A nanobody against a gammaproteobacterial thioesterase

The surface covered by this nanobody lay mainly on two helices of a thioesterase from Gammaproteobacteria, one early in the chain and one near its C-terminus. It presented a lysine, an aspartate and several polar neutral side chains among leucine, alanine and phenylalanine. All structures and effects on binding described here were computed, and none was measured.

Target sequence: MDALGHLNNVVYYRYAETARIHYLEKLGMFNKQSFLVLAQASCKYILPVVYPETLQIGVRCKKIGTTSIVFEYLFYSQQQQKTVATAQAVVVNLDKETNKSKPWSEQQRQDVFALEQTVNHIPEH

Starting nanobody: QVQLVETGGGLVQPGGSLRLSCTASGFTVGNYTMTWYRQAPGKQRELVAVILSRSGVQNYTDSVRGRFTISRDNTKNMVYLQMNSLKPEDTAVYYCNVFGRDSWGQGTQVTVSS

Backbone model:
């Protein structure tokens, strides 16, 4: 909590990171030949959150590019029954040996589309 | 030739269980994202479950989550759908496929009724 008794803005980024890691683990995208770099992150705070509140965090792939994924987050308060914040993050796939951006494989791309189809979503591409 | 043959459907009472099998030939199921779809009369074919190609992680639509389990056996080149706690709304023809492929087998009929 911050000095005003509200959820600290940094905590939203921590929640987003946890959700993103889980998503990427489901896709098997952590491997020995590549690593993923956070290139950009932003958060839009819509309503203040006070202790105690329960937040549900949704994460999905907004866009999958050649070497990047844009994640989109929604923070929903059960107590307020409203979206209290949204966020985005850009992750880039890097080759561990060259330190240059590395395209997603066709199988990685298909896995993203298959996972997103379970919630009727088609990422931009 | 890619072929997928669905079996294991039948008539079952509400709350019952069935296990569907998908026998694949012409490719190795472990190299692809495998799916189960279903189509009820007069409705569009809908995705039910996926098993991801690289991680082997399963995912499900909300209507079946917690009740259905997709799995595969790479040595037998088969994909399965274990269906528990069946409801009348699960009545449909069930199809196995490779994600993104637009060629379908005959499917297997599942009917849930008292």
């Amino acid at each position: 909590m911050d000095a005003l008794g509200h959820l600290n803005n940094v905590v939203y980024y921590r929640y987003a990171e946890t959700a993103r890691i889980h998503y990427l683990e489901k896709l098997g995208m952590f491997n020995k030949q590549s690593f993923l770099v956070l290139a950009q992150a932003s958060c839009k705070y819509i309503l203040p959150v006070v202790y105690p509140e329960t937040l549900q965090i949704g994460v999905r792939c907004k866009k999958i590019g050649t070497t990047s994924i844009v994640f989109e987050y929604l923070f929903y308060s059960q107590q307020q029954q409203k979206t209290v914040a949204t966020a985005q993050a850009v992750v880039v796939n890097l080759d561990k040996e060259t330190n240059k951006s590395k395209p997603w494989s066709e199988q990685q791309r298909q896995d993203v589309f298959a996972l997103e189809q379970t919630v009727n979503h088609i990422p931009e591409h | 030739q890619v072929q997928l043959v669905e079996t294991g459907g039948g008539l079952v009472q509400p709350g019952g269980s069935l296990r569907l099998s998908c026998t694949a030939s012409g490719f190795t199921v472990g190299n692809y994202t495998m799916t189960w779809y279903r189509q009820a009369p007069g409705k569009q074919r809908e995705l039910v479950a996926v098993i991801l190609s690289r991680s082997g992680v399963q995912n499900y639509t909300d209507s079946v989550r917690g009740r259905f389990t997709i799995s595969r056996d790479n040595t037998k080149n088969m994909v399965y759908l274990q269906m528990n706690s069946l409801k009348p709304e699960d009545t449909a023809v069930y199809y196995c496929n490779v994600f993104g492929r637009d060629s379908w087998g005959q499917g297997t009929q599942v009917t849930v009724s008292s």

Numbering runs sequentially along each chain and follows no antibody scheme. At the start, the binder's CDR1 hydrogen-bonded to the target's Gln107 and Asp111, CDR2 spanned Lys26, Leu27, Asp111, Leu115 and Thr118, and CDR3 covered part of the late helix. Framework residues met the target's Gln117 and Thr118. Each round edited the binder and was compared with the reference, the best design up to that point.

Round 1. The edit Phe99→Ala was predicted to be strongly affinity-reducing. In the reference, this CDR3 ring lay against the target's Gln110, Phe113, Ala114 and Gln117, whereas the variant could not be placed reliably. A methyl group probably left uncovered much of the helix face that the ring had spanned.

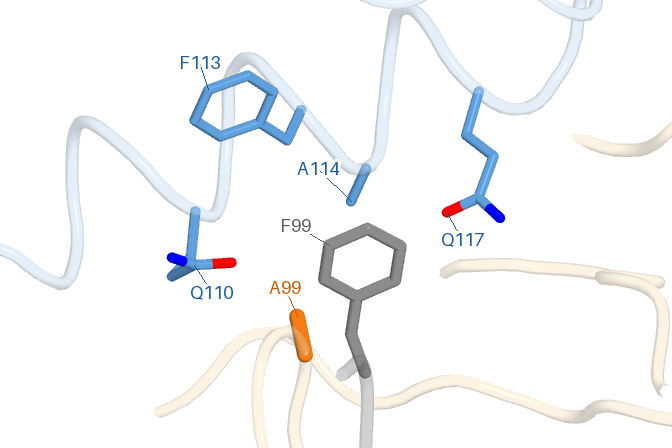
Phe99→Ala beside target Gln110, Phe113, Ala114 and Gln117, with the old side chain gray, the new one orange and target residues blue. Dashes in these pictures mark polar contacts in a single prediction; only those that persist from model to model count as bonds in the text.

Round 2. With Ser55→Gly, affinity was expected to decrease. This CDR2 serine had hydrogen-bonded to the backbone of target Lys26, and the glycine variant had no dependable binding geometry. Removing the hydroxyl, and perhaps loosening the loop, may have cost the binder a hold on the early helix.

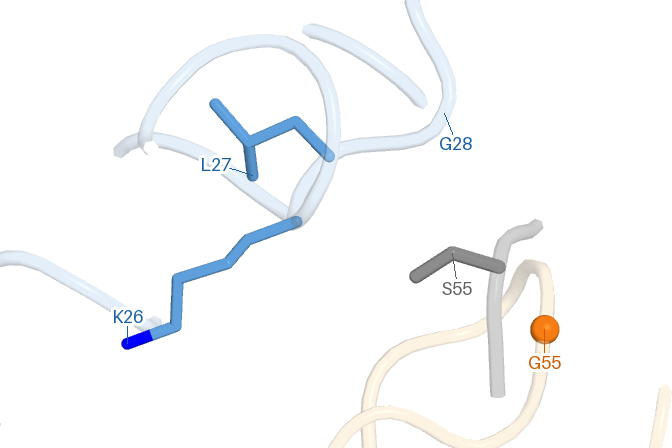
Ser55→Gly near target Lys26, Leu27 and Gly28.

Round 3. For Val50→Ile with Ser53→Arg, the computed effect on binding was highly unfavorable. In CDR2, Val50 had rested against target Thr118, while Ser53 had bonded to Asp111 through both backbone and hydroxyl. No convincing complex emerged. Arginine complements aspartate in charge, but may have been too long for so close an approach; its effect could not be separated from the isoleucine's.

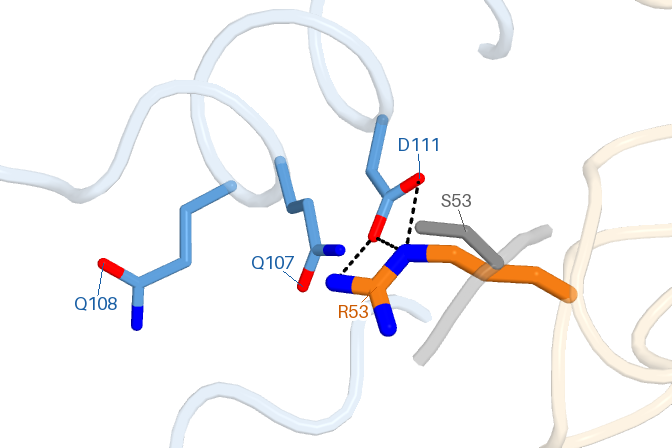
Ser53→Arg near target Gln107, Gln108 and Asp111.

Round 4. The edits Ser55→Tyr and Val57→Glu reduced predicted affinity. Both CDR2 residues had engaged target Lys26, the serine at its backbone and the valine by nonpolar contact, and the variant's placement was uncertain. Glutamate near lysine evidently did not secure the pair. Together with round 2, this suggested that position 55 suited a short hydrogen-bonding side chain.

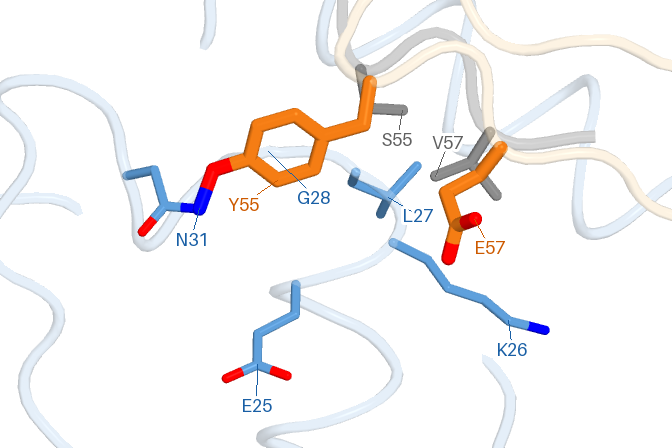
Ser55→Tyr and Val57→Glu near target Glu25, Lys26, Leu27 and Gly28.

Round 5. The modelled affinity conferred by Asn31→Ser and Thr33→Tyr trailed far behind that of the reference. In CDR1, the Asn31 backbone had bonded to target Gln107, and Thr33 to Asp111. The variant found no trustworthy orientation. A backbone bond can survive a change of side chain, so crowding by tyrosine was the likelier cause, though neither edit was tested alone.

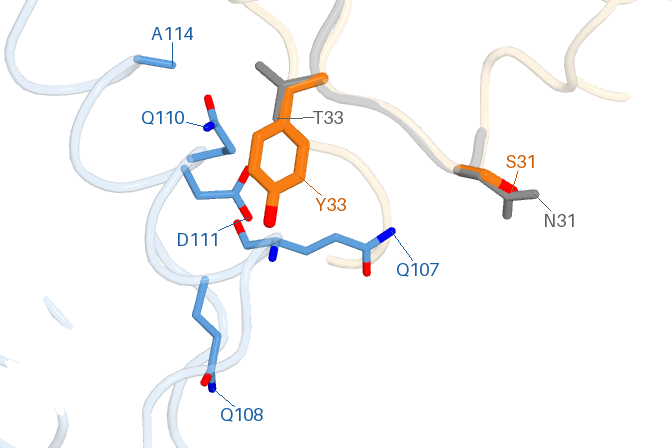
Thr33→Tyr and Asn31→Ser, laid onto the earlier design's pose, near target Gln107, Gln110 and Asp111.

Round 6. Together, Thr33→Phe and Arg54→Pro were computed to be sharply affinity-reducing. Thr33 had bonded to target Asp111, while Arg54 in CDR2 only grazed Gln108 and Asp111. The new complex could not be modelled with confidence. Phenylalanine offers a carboxylate no hydroxyl, and proline removes a backbone NH and restricts the loop, so either could have been responsible.

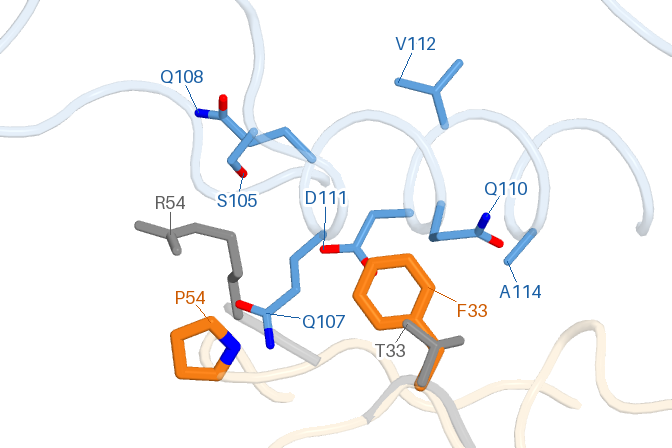
Thr33→Phe and Arg54→Pro, laid onto the earlier design's pose, near target Gln107, Gln108 and Asp111.

Round 7. With Val50→Ile and Ser53→Leu, affinity was expected to fall steeply. No reliable model replaced the valine's contact with target Thr118 or the serine's bonds to Asp111. Leucine would bring nonpolar bulk up to a charged group. Because Ile50 was shared with round 3, however, it could equally have explained both results.

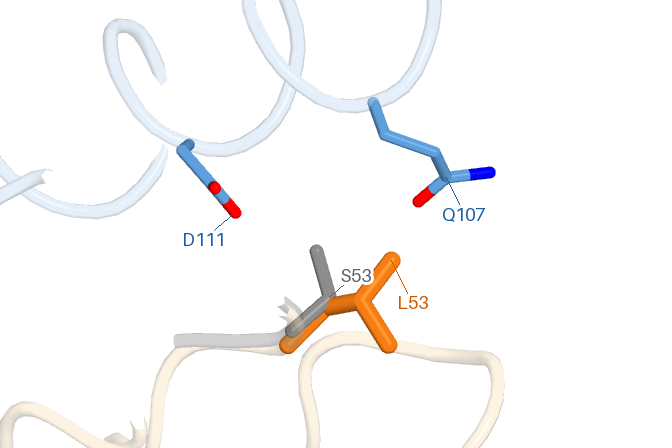
Ser53→Leu near target Gln107 and Asp111.

Round 8. For Leu52→Phe with Gly100→Arg, the predicted effect on binding was favorable. In CDR2, the ring kept leucine's contacts with target Leu27 and Asp111 and extended to Ala114 and Leu115. In CDR3, arginine reached target Phe113, where glycine had had no lasting partner. Binder Thr33 gained a bond to Gln107, while the Tyr37 bond to Gln117, the Ser53 side-chain bond to Asp111 and the Val50 contact with Thr118 lapsed. Fuller coverage of nonpolar surface plausibly outweighed these losses, and both edits entered the reference.

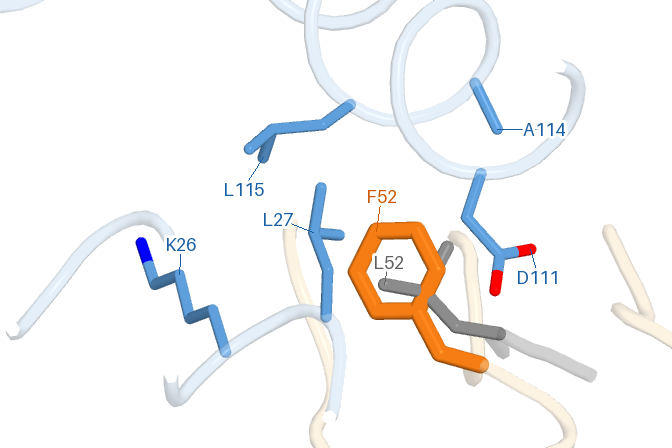
Leu52→Phe among target Lys26, Leu27, Asp111, Ala114 and Leu115.

Round 9. The edits Val57→Thr and Arg100→Ile were about neutral with respect to predicted affinity. Threonine kept valine's contact with target Lys26 and added a bond to its backbone. Isoleucine exchanged Phe113 for target Glu106, Gln107 and Gln110. Binder Tyr37, Ser53 and Gln58 also gained bonds, to Gln117, Gln107 and Lys26 respectively. The added contacts brought no net advantage, and neither edit was kept.

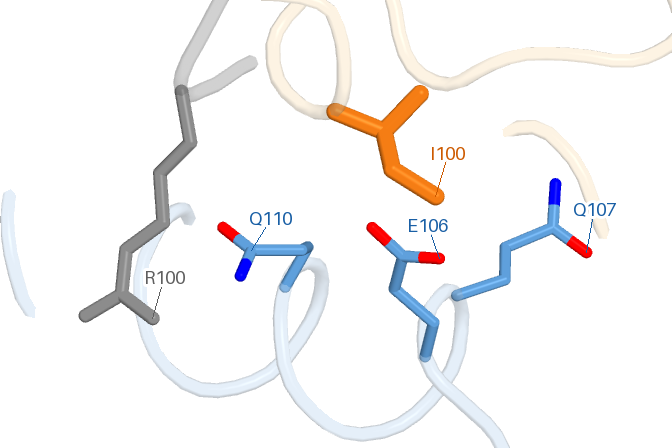
Arg100→Ile near target Glu106, Gln107 and Gln110, with the old binder laid onto the new pose.

Round 10. The computed affinity conferred by Arg54→Ser and Asn59→Tyr fell well short of the reference's. Arg54 by now bonded to the backbone of target Leu27 and Gly28, lay along Gln107 and Gln108, and formed a salt bridge with Asp111. Asn59, also in CDR2, touched target Leu115 and Thr118 and bonded to the latter. The variant's pose was unresolved. Serine may have covered too little surface, or tyrosine may have been too bulky.

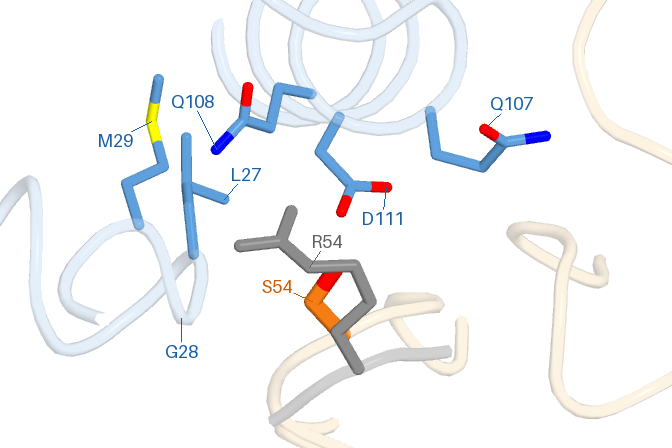
Arg54→Ser near target Leu27, Gly28, Gln107, Gln108 and Asp111.

Round 11. The pair Asn59→Gln and Asp102→Ser was predicted to be affinity-enhancing. Glutamine, one methylene longer, stayed against target Leu115 and Thr118 but bonded to Lys26 instead of Thr118, bridging the helices. Position 102 in CDR3 had no persistent target contact before or after. The bridge was the visible explanation, although removing a negative charge could have helped indirectly. Both edits were carried forward.

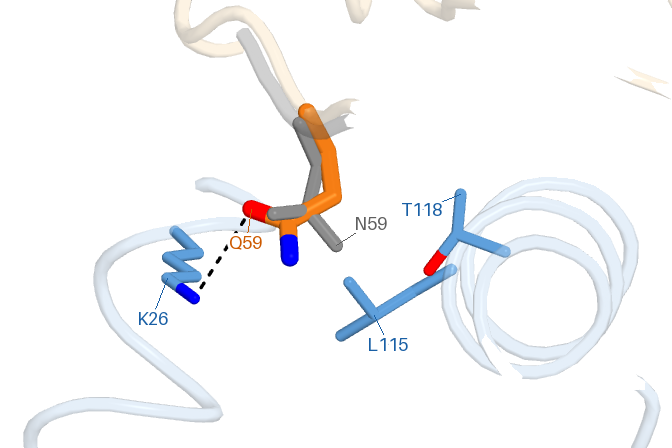
Asn59→Gln among target Lys26, Leu115 and Thr118.

Round 12. With Val50→Thr and Arg54→Asn, affinity was expected to decrease greatly. Val50 had only brushed target Ala114 and Thr118, while Arg54 touched Gln107 and bonded to the backbone of Leu27 and Gly28. No credible pose was obtained. As in round 10, a short polar residue may have filled position 54 poorly, but a hydroxyl at position 50 could also have been costly.

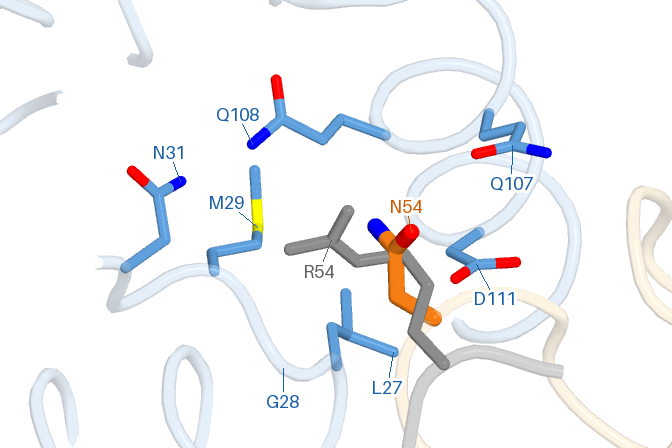
Arg54→Asn near target Leu27, Gly28, Gln107, Gln108 and Asp111.

Round 13. For Arg54→Ile alone, the modelled effect on binding was favorable. Isoleucine gave up arginine's bonds to the target backbone, settled against Gly28, Gln107 and Gln108, and bonded to Asp111 through its own backbone. Binder Val50 and Phe52 gained contact with Ala114, and Phe52 with Lys26, although Gln59 lost its bond to Lys26. Arginine's charge and bonds were thus dispensable, and a snug nonpolar fit seemed to matter more. This variant became the reference.

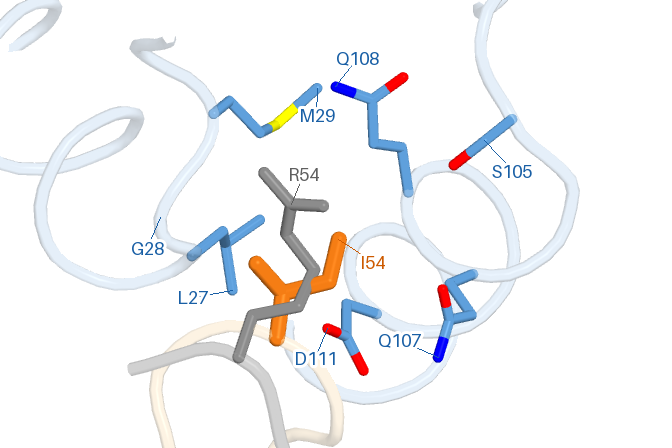
Arg54→Ile near target Leu27, Gly28, Gln107, Gln108 and Asp111.

Round 14. The CDR2 edits Val57→Ala and Gln58→Ser enhanced predicted affinity. Alanine only skimmed target Lys26, where valine had rested against it. The Ser58 backbone bonded to that lysine, whereas Gln58 had had no stable contact, and binder Gln59 now lay against it too. Smaller side chains may have let the binder's backbone approach, though a similar bond had appeared in round 9 without net gain. Both edits were retained.

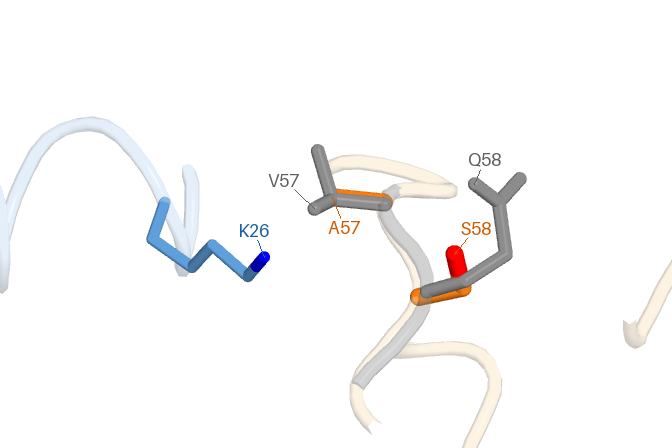
Val57→Ala and Gln58→Ser beside target Lys26.

Round 15. The predicted affinity conferred by Asn31→Arg and Phe99→Leu lay far below that of the reference. Arg31 preserved the backbone bond to target Gln107. Leu99 kept Gln110 and Ala114 but no longer reached Phe113 or Gln117. Binder Val50 and Phe52 lost contact with Ala114, and Ser53 lost its backbone bond to Asp111 while gaining a bond to Gln107. Read alongside round 1, this pointed to a need for the ring's breadth, without excluding a cost from arginine.

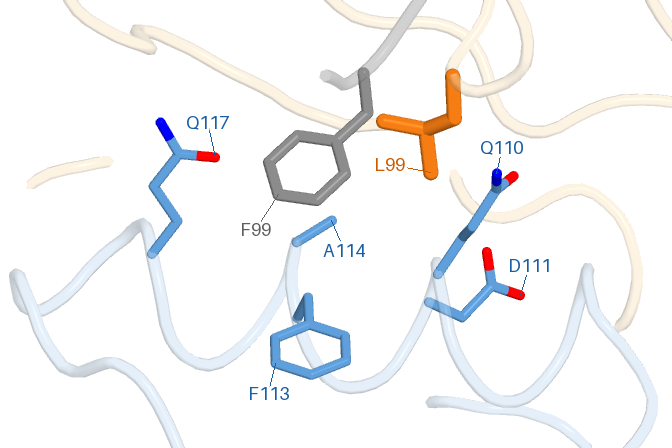
Phe99→Leu beside target Gln110, Phe113, Ala114 and Gln117.

Round 16. The pair Thr33→Ser and Phe52→Tyr was computed to be strongly affinity-reducing. Serine kept the bond to target Asp111 and added bonds and close contact with Gln110. Tyrosine touched the same residues as phenylalanine, while binder Gln59 drew away from Lys26 and Leu115. These changes did not readily explain so large a loss; burial of the tyrosine hydroxyl among nonpolar groups was one possibility.

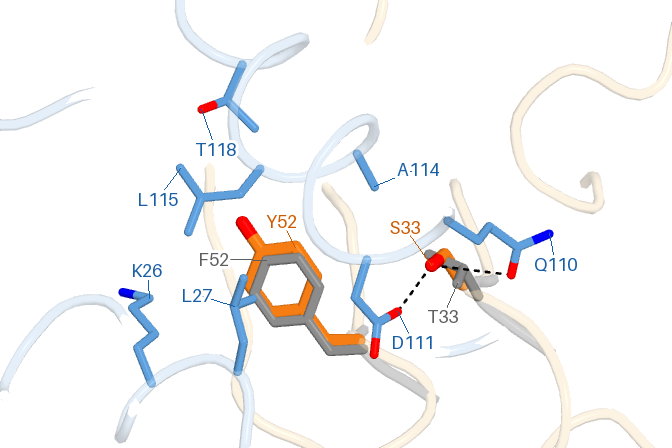
Phe52→Tyr and Thr33→Ser near target Lys26, Leu27, Gln110, Asp111, Ala114 and Leu115.

The best design overall came from round 14 and carried Leu52→Phe, Arg54→Ile, Val57→Ala, Gln58→Ser, Asn59→Gln, Gly100→Arg and Asp102→Ser. Its interface was modelled with confidence, and it was predicted to bind far better than the starting nanobody.

Final nanobody: QVQLVETGGGLVQPGGSLRLSCTASGFTVGNYTMTWYRQAPGKQRELVAVIFSISGASQYTDSVRGRFTISRDNTKNMVYLQMNSLKPEDTAVYYCNVFRRSSWGQGTQVTVSS

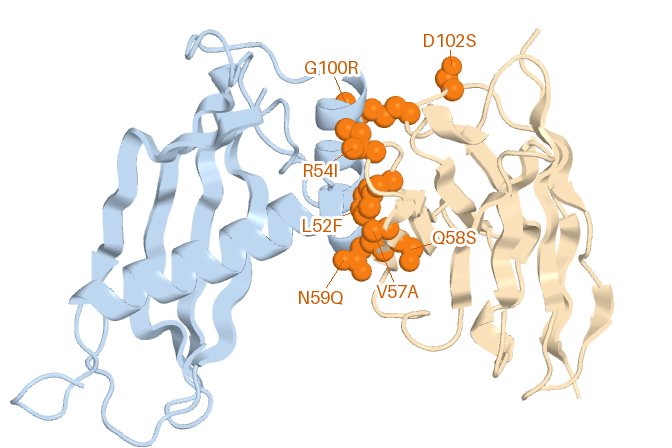
The final complex, with the target pale blue, the binder pale orange and side chains that differ from the start as orange spheres.

For this target, the predictions favored broad nonpolar contacts bordered by short hydrogen-bonding groups. Phenylalanine was preferred at binder position 99, over target Gln110, Phe113, Ala114 and Gln117, and at 52, across Lys26, Leu27, Asp111, Ala114 and Leu115. Isoleucine suited position 54, between target Gly28 and Gln107 and Gln108. The binder's Thr33 and Ser53 served Asp111, and Ser55 served the Lys26 backbone. Small residues at 57 and 58 and glutamine at 59 were favored around Lys26, while position 100 appeared more permissive.

The predictions argued against shrinking Phe99 or removing the Ser55 hydroxyl. With less certainty, since the edits came in pairs, they also disfavored bulk at 33, 53 and 55, tyrosine at 52 or 59, proline or short polar residues at 54, and replacement of Val50. Additional hydrogen bonds did not by themselves ensure better predicted binding.